Researcher: The target is (R,R)-butanediol dehydrogenase from Staphylococcus aureus, possibly just one domain: MTNNKVALVTGGAQGIGFKIAERLVEDGFKVAVVDFNEEGAKAAALKLSSDGTKAIAIKADVSNRDDVFNAVRQTASAIWRFPCHG

The starting nanobody, numbered sequentially along its chain, is: EVQLLESGGGLVQAGDSLRLSCAASGRLDNILRMGWFRQAPGKEREFVAAIFWSGGDTYYADSVKGRFTISRDNAKNTVYLQMNSLKPEDTAIYYCAAMERRIYGNVTILGPADYWGQGTQVTVSS

Backbone model:
Amino acid sequence: MTNNKVALVTGGAQGIGFKIAERLVEDGFKVAVVDFNEEGAKAAALKLSSDGTKAIAIKADVSNRDDVFNAVRQTASAIWRFPCHG
Amino acid sequence: EVQLLESGGGLVQAGDSLRLSCAASGRLDNILRMGWFRQAPGKEREFVAAIFWSGGDTYYADSVKGRFTISRDNAKNTVYLQMNSLKPEDTAIYYCAAMERRIYGNVTILGPADYWGQGTQVTVSS
Repeated sequence: MTNNKVALVTGGAQGIGFKIAERLVEDGFKVAVVDFNEEGAKAAALKLSSDGTKAIAIKADVSNRDDVFNAVRQTASAIWRFPCHG
Repeated sequence: EVQLLESGGGLVQAGDSLRLSCAASGRLDNILRMGWFRQAPGKEREFVAAIFWSGGDTYYADSVKGRFTISRDNAKNTVYLQMNSLKPEDTAIYYCAAMERRIYGNVTILGPADYWGQGTQVTVSS
């Protein structure tokens, strides 16, 4: 049944990245907004999901390979804690 | 394509231990992590445990923390679930699952699980 997929969007705090994140939330994804600008990422996540159920913010330097891997790990850890039935 | 094959299920008494195995084969290069879910009769499938394919970080559902241990053998592409201090509430079909990481430009799509095994029955009698 469920479209419980999760998307990680780098550069998602503003601009084209934010629009992509917004479209994904509209399509039923839960979204991790990843950006070096931590406050921008948090603000974007709140705009996408005022109650925090559909989006989270992750600070990462997207030019740093380890930061990107850590953002993926954080996001992956969150999605298997969601109920299967949604 | 990834194939997952579970084994090790059976009938045990409360307090016993049991070890499940999940052998993975096929194209494994995009697998991010593997894990176990379980489904009891009349209930929805629930998360049990997961291990990252690289790095080895582990995660557990609260209901099994301290009793179950997930581990892997990279040489055999196999993930194990050691289940100690089993309770009747642990009775379920246990499914192995694998999650791929898929990247599309600045978007990475994750799970919840892309591949599932057939399941192995664990029955815990009182």

How does it sit?

Modeller: The structures and binding effects here are all predictions, not experimental findings. The binder's CDR3 runs along a target strand, with Asn106, Thr108 and Leu110 pairing backbones with target Thr10, Leu8 and Val6. CDR1 and CDR2 meet the target helix bearing Val72, Arg73 and Ala76, while binder Phe37, Phe47 and Met99 gather around target Trp80. This design is our first template.

Researcher: How is binding affected by L32W with V107P?

Modeller: Negatively, in the prediction. Binder Leu32 rests on target Val72, and Val107 grazes the target strand. The mutant has no reliable pose, so contacts cannot explain the drop, though proline may distort the pairing segment.

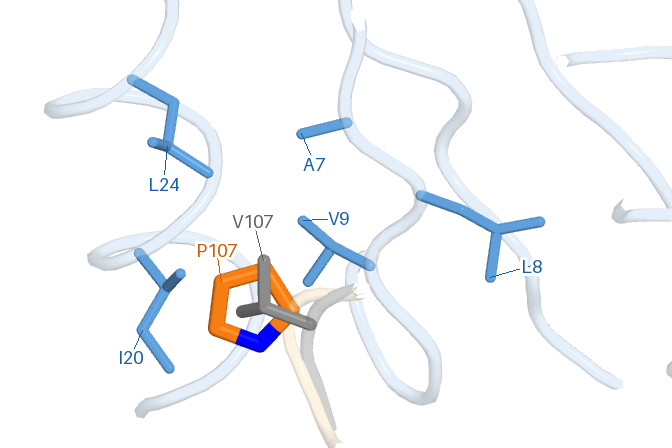
V107P is shown near target Leu8, Val9 and Leu24, with the old side chain gray, the new one orange and target residues blue. Dashes in these pictures mark polar contacts in a single prediction; the text goes by what most predictions agree on, which may be fewer bonds.

Researcher: Would S54I with T108I hurt the binder's grip?

Modeller: No, it should improve it, and this becomes the template. Binder Ile108 keeps the backbone bond and adds packing against target Leu8 and Val72. Binder position 54 loses its backbone bond to target Arg73 and only brushes target Phe69. The new hydrophobic packing is the likelier cause, though the changes come together.

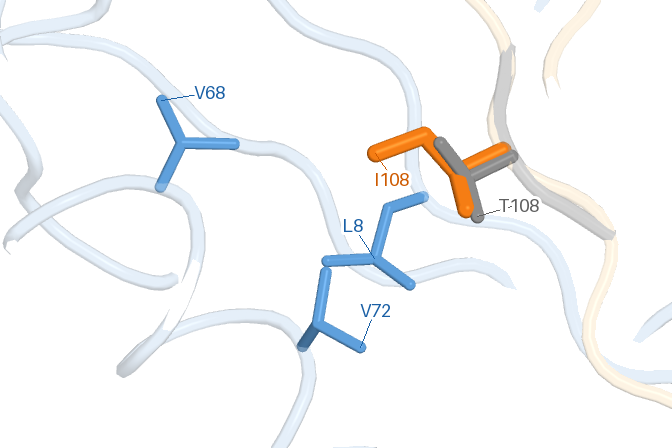
T108I is shown with target Leu8, Val68 and Val72.

Researcher: Is it true that I108V with A113S would leave binding unaffected?

Modeller: Yes, predicted binding is essentially unchanged, so the template stays. The shorter valine holds target Leu8 but no longer reaches Val72, and binder Ser113 gives up a faint touch on target Trp80. A smaller hydrophobic residue seems tolerable at 108.

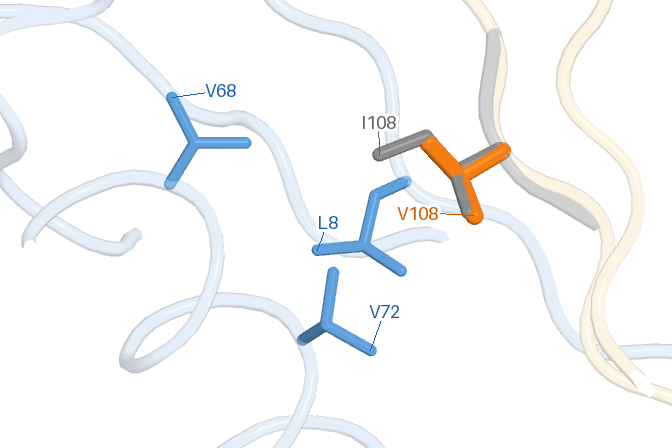
I108V is shown with target Leu8, Val68 and Val72.

Researcher: Does N106S retain, exceed or fall short of the template's binding?

Modeller: It is predicted to fall short. Serine preserves the binder's backbone bonds to target Thr10, but the hydrogen bond from the asparagine side chain disappears, which probably explains the cost.

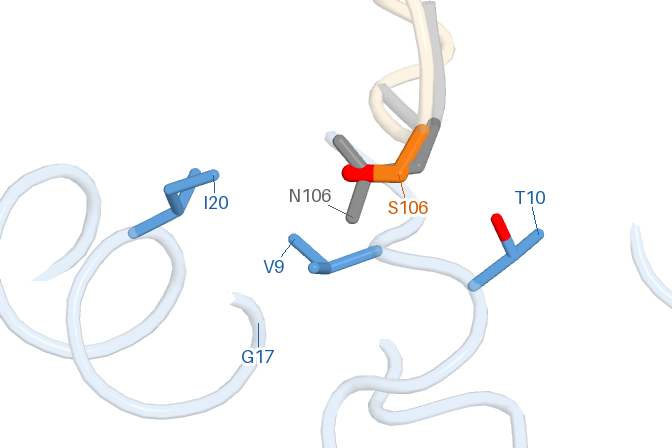
N106S is shown with target Val9, Thr10, Gly17 and Ile20.

Researcher: What happens to binding when R33L accompanies N106S?

Modeller: Predicted binding rises greatly, and both enter the template. Binder Leu33 loses arginine's hydrogen bond to target Ala76 but still lies against Ala76 and Trp80. Binder Ala97 now reaches target Trp80, and binder Met99 reaches target Ala76. Since N106S alone is unfavorable, the gain points to R33L, perhaps because this greasy patch prefers an uncharged neighbor.

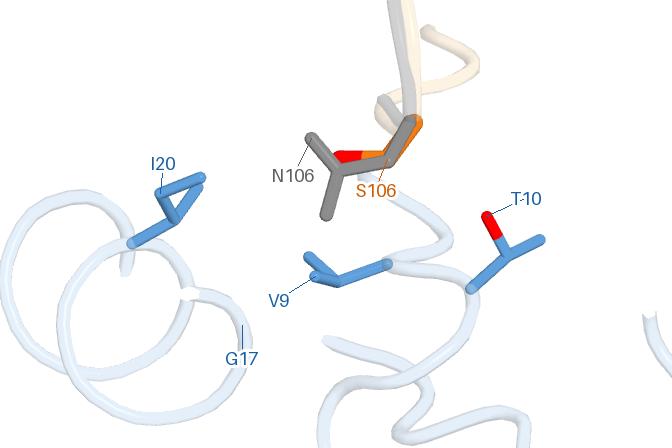
N106S is shown beside target Val9, Thr10, Gly17 and Ile20.

Researcher: Would V107W with L110Y weaken the grip?

Modeller: Yes, severely, by prediction. Binder Val107 touches target Leu24, while binder Leu110 nestles among target Leu8, Val72, Thr75, Ala76 and Ile79. Large rings may not fit, but without a dependable mutant pose that remains a guess.

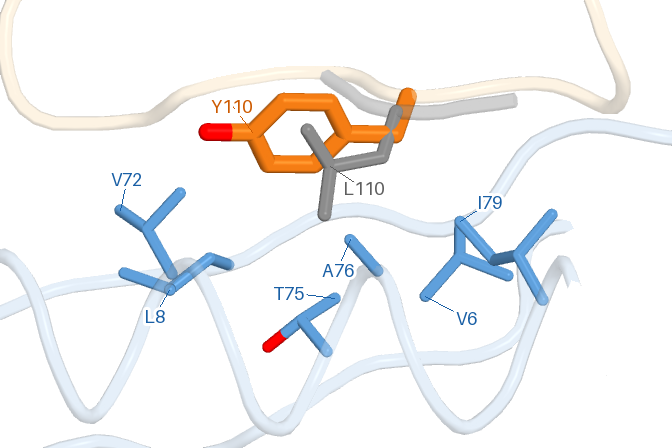
L110Y is shown with target Leu8, Val72, Thr75, Ala76 and Ile79.

Researcher: Would A50P with F52V leave binding as it is?

Modeller: No, it should drop sharply. In CDR2, Pro50 loses alanine's contact with target Trp80, and Val52 keeps target Arg73 but misses Ala76. Binder Asp57 also loses its salt bridge to that arginine. Proline's rigidity, the missing ring or both may unsettle this face.

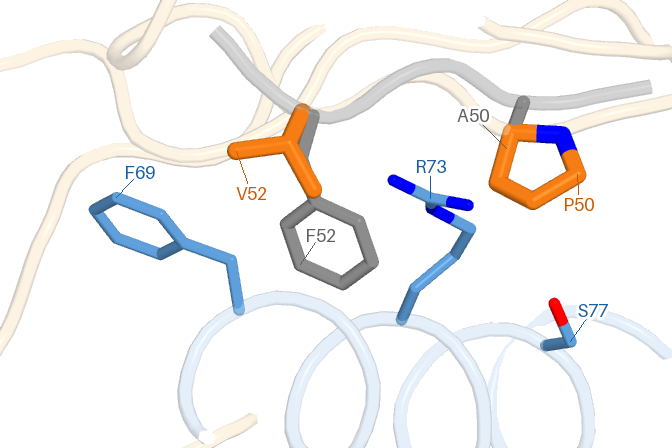
F52V and A50P are shown with target Phe69, Arg73 and Ser77, the old binder laid onto the new pose.

Researcher: How does a mutant with W53T, R101E, G111D and P112D compare with the template?

Modeller: It exceeds it in modelled binding, and all four carry forward. Binder Asp111 lies against target Lys5, and binder Asp112 meets target Ile79 and hydrogen-bonds to Trp80, where the old residues bonded through their backbones. Binder positions 53 and 101 make little or no contact. Elsewhere, binder Phe47, Ala50 and Phe52 gain target Phe82, and binder Arg102 no longer sits close to target Lys5. Better charge matching may help, but no change is isolated.

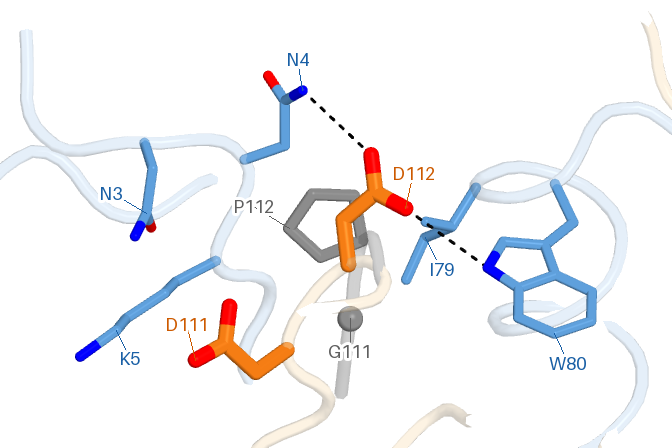
P112D and G111D are shown with target Asn4, Lys5, Ile79 and Trp80.

Researcher: How does I108D affect binding?

Modeller: Very negatively, as modelled. The backbone bond survives, but packing against target Leu8 and Val72 vanishes and the pose shifts. Placing a carboxylate among these hydrophobic residues is probably costly.

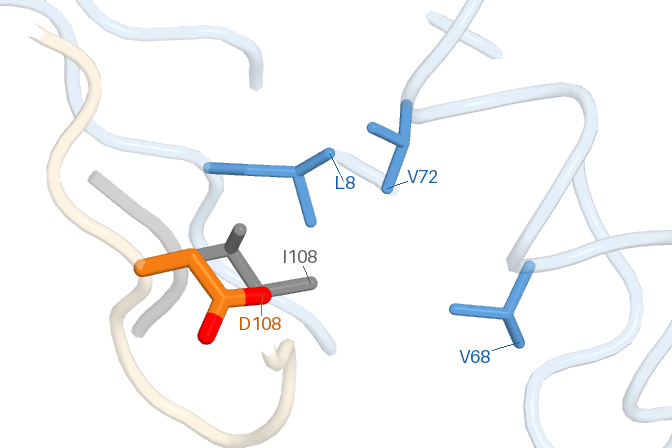
I108D is shown with target Leu8, Val68 and Val72.

Researcher: Would F52Y hurt the grip?

Modeller: Yes, it is expected to weaken it. Tyrosine adds a hydrogen bond to the backbone of target Arg73 but loses target Ala76 and Phe82. The polar bond apparently cannot repay the lost packing.

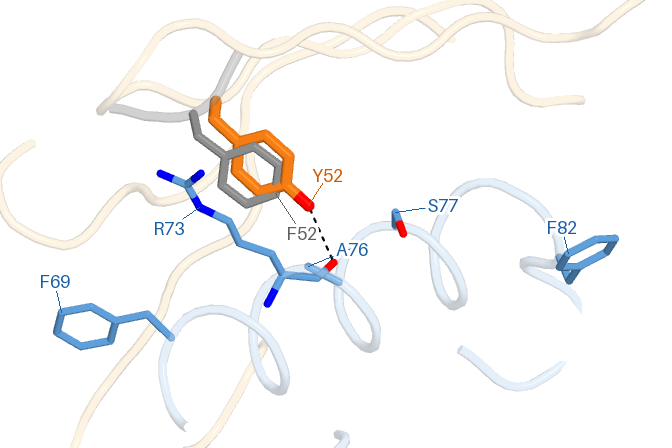
F52Y is shown with target Arg73, Ala76 and Phe82.

Researcher: Is binding indifferent to D57S?

Modeller: No, predicted binding rises, making this the template. Binder Ser57 gives up the salt bridge to target Arg73 and has no lasting contact, while binder Leu33 gains target Phe82. The contacts don't fully explain it, though a salt bridge can cost more in shed water than it returns.

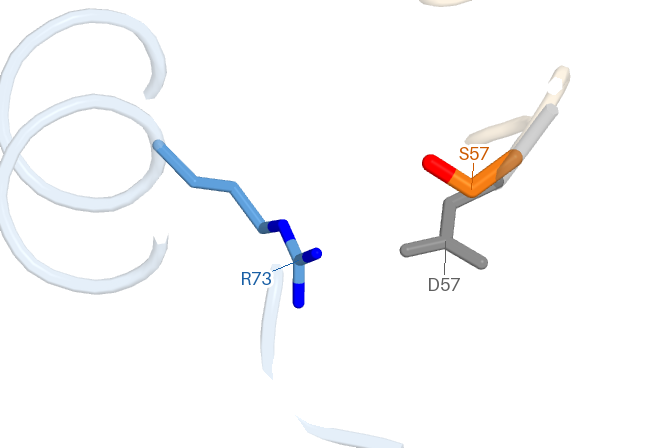
D57S is shown with target Arg73.

Researcher: Does I108T with D111N match, beat or trail the template?

Modeller: It trails in predicted binding. Binder Thr108 still touches target Leu8 and Val72, but is more polar. Binder Asn111 only skims target Lys5, and binder Asp112 loses its bond to target Trp80. Either the added polarity or the lost charge could be responsible.

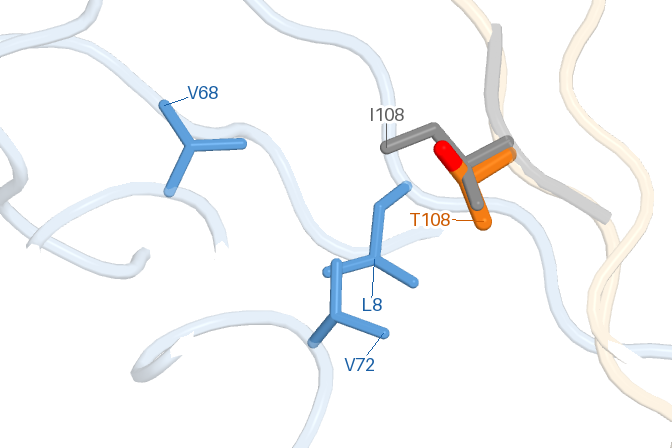
I108T is shown with target Leu8, Val68 and Val72.

Researcher: What do F52Y and L110V together do to binding?

Modeller: They are predicted to lower it greatly. Binder Tyr52 again trades target Phe82 for a bond to Arg73. Binder Val110 keeps its backbone pairing but packs only against target Val6, leaving the helix. Valine seems too short, probably compounding the tyrosine's cost.

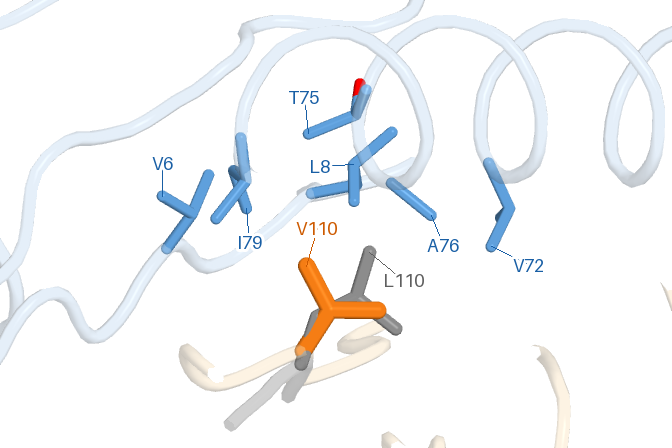
L110V is shown with target Val6, Leu8, Val72 and Ile79.

Researcher: Would L110F with A113G loosen the grip?

Modeller: Yes, the expected loss is large. Binder Phe110 keeps leucine's partners and adds packing against target Val6 and Ala7, while binder position 113 stays out of steady contact. However, binder Leu33, Phe47 and Phe52 all lose target Phe82. The ring may disturb the surrounding fit, though glycine's flexibility could contribute.

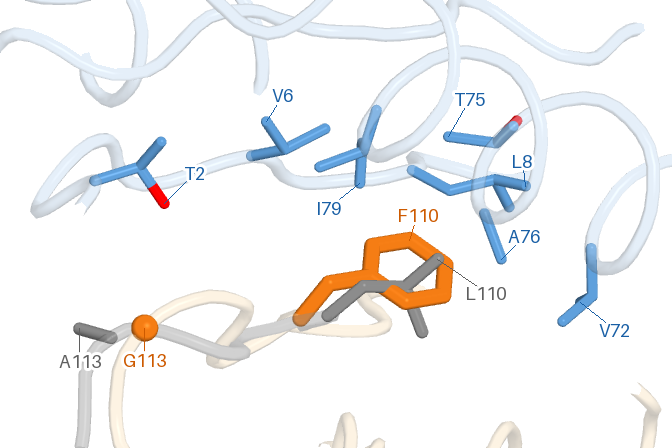
L110F and A113G are shown with target Val6, Leu8, Val72 and Ile79.

Researcher: Is it true that F52L, Y59R, E101G and L110Y together would leave binding unchanged?

Modeller: No, computed binding falls steeply. In the template, binder Phe52 and Tyr59 both engage target Arg73 and Phe82, binder Glu101 grazes target Val72, and binder Leu110 bridges strand and helix. The mutant has no trustworthy pose to compare. Both mutants carrying L110Y fare badly, which is suggestive, but it never appears alone.

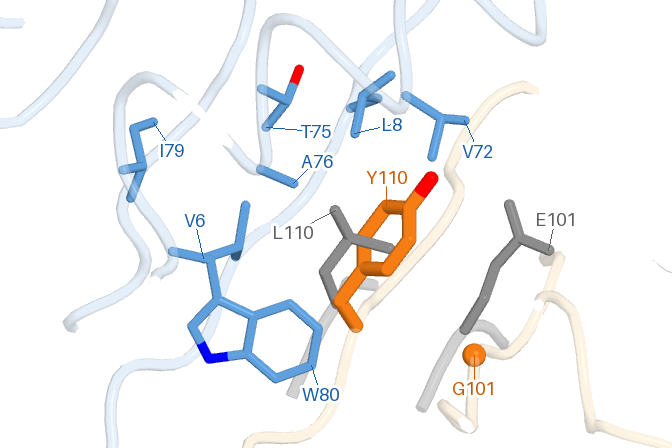
L110Y and E101G are shown with target Leu8, Val72, Ile79 and Trp80.

Researcher: Does I108F retain, exceed or fall short of the template's binding?

Modeller: It falls far short in the prediction. The ring keeps target Leu8 and Val72 and adds Thr10 and Val68. Yet binder Leu32 loses target Val72, and binder Leu33 and Phe47 lose target Phe82. Extra bulk here seems to pry other contacts apart.

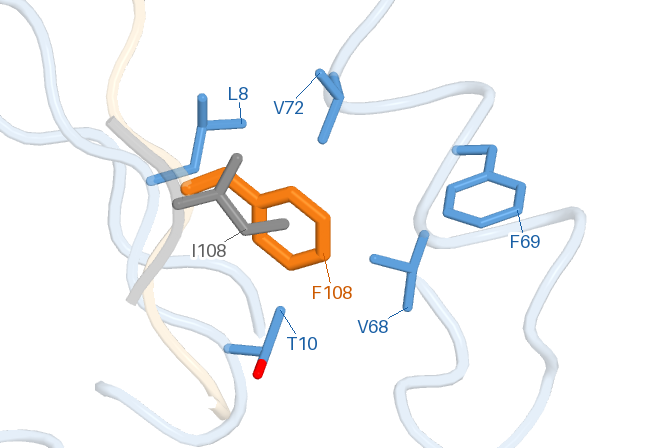
I108F is shown with target Leu8, Thr10, Val68 and Val72.

Researcher: Which design is best overall?

Modeller: The template carrying R33L, W53T, S54I, D57S, R101E, N106S, T108I, G111D and P112D. Its interface is confidently modelled, and it is predicted to bind far better than the start: EVQLLESGGGLVQAGDSLRLSCAASGRLDNILLMGWFRQAPGKEREFVAAIFTIGGSTYYADSVKGRFTISRDNAKNTVYLQMNSLKPEDTAIYYCAAMEERIYGSVIILDDADYWGQGTQVTVSS

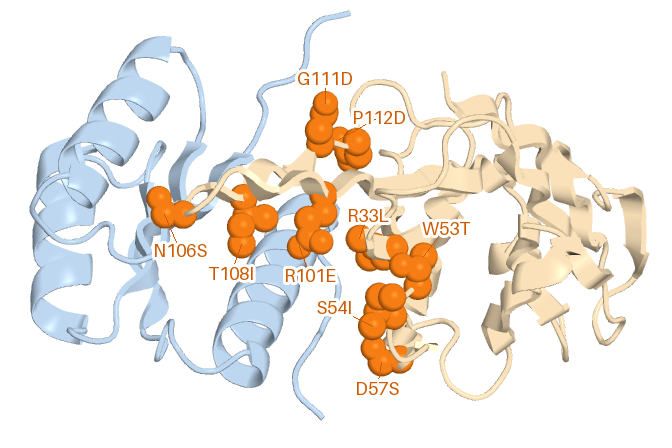
The final complex is shown with the target pale blue, the binder pale orange and side chains that differ from the start as orange spheres.

Researcher: What does this target want from a binder?

Modeller: The predictions favor a CDR3 backbone paired with target Val6, Leu8 and Thr10, with medium aliphatic side chains between strand and helix: isoleucine or valine at binder 108, and leucine at 110. They favor a hydrophobic surround for target Trp80 and Phe82, built from binder Leu33, Phe37, Phe47, Phe52, Tyr59 and Met99. Aspartates at binder 111 and 112 appear to suit target Lys5 and Trp80, though that evidence comes from combined changes.

They disfavor aspartate or phenylalanine at binder 108, tyrosine at 52 and, less certainly, smaller or aromatic residues at 110 and prolines at 50 or 107. An added hydrogen bond or a larger contact patch is a poor trade when packing around target Phe82 is lost.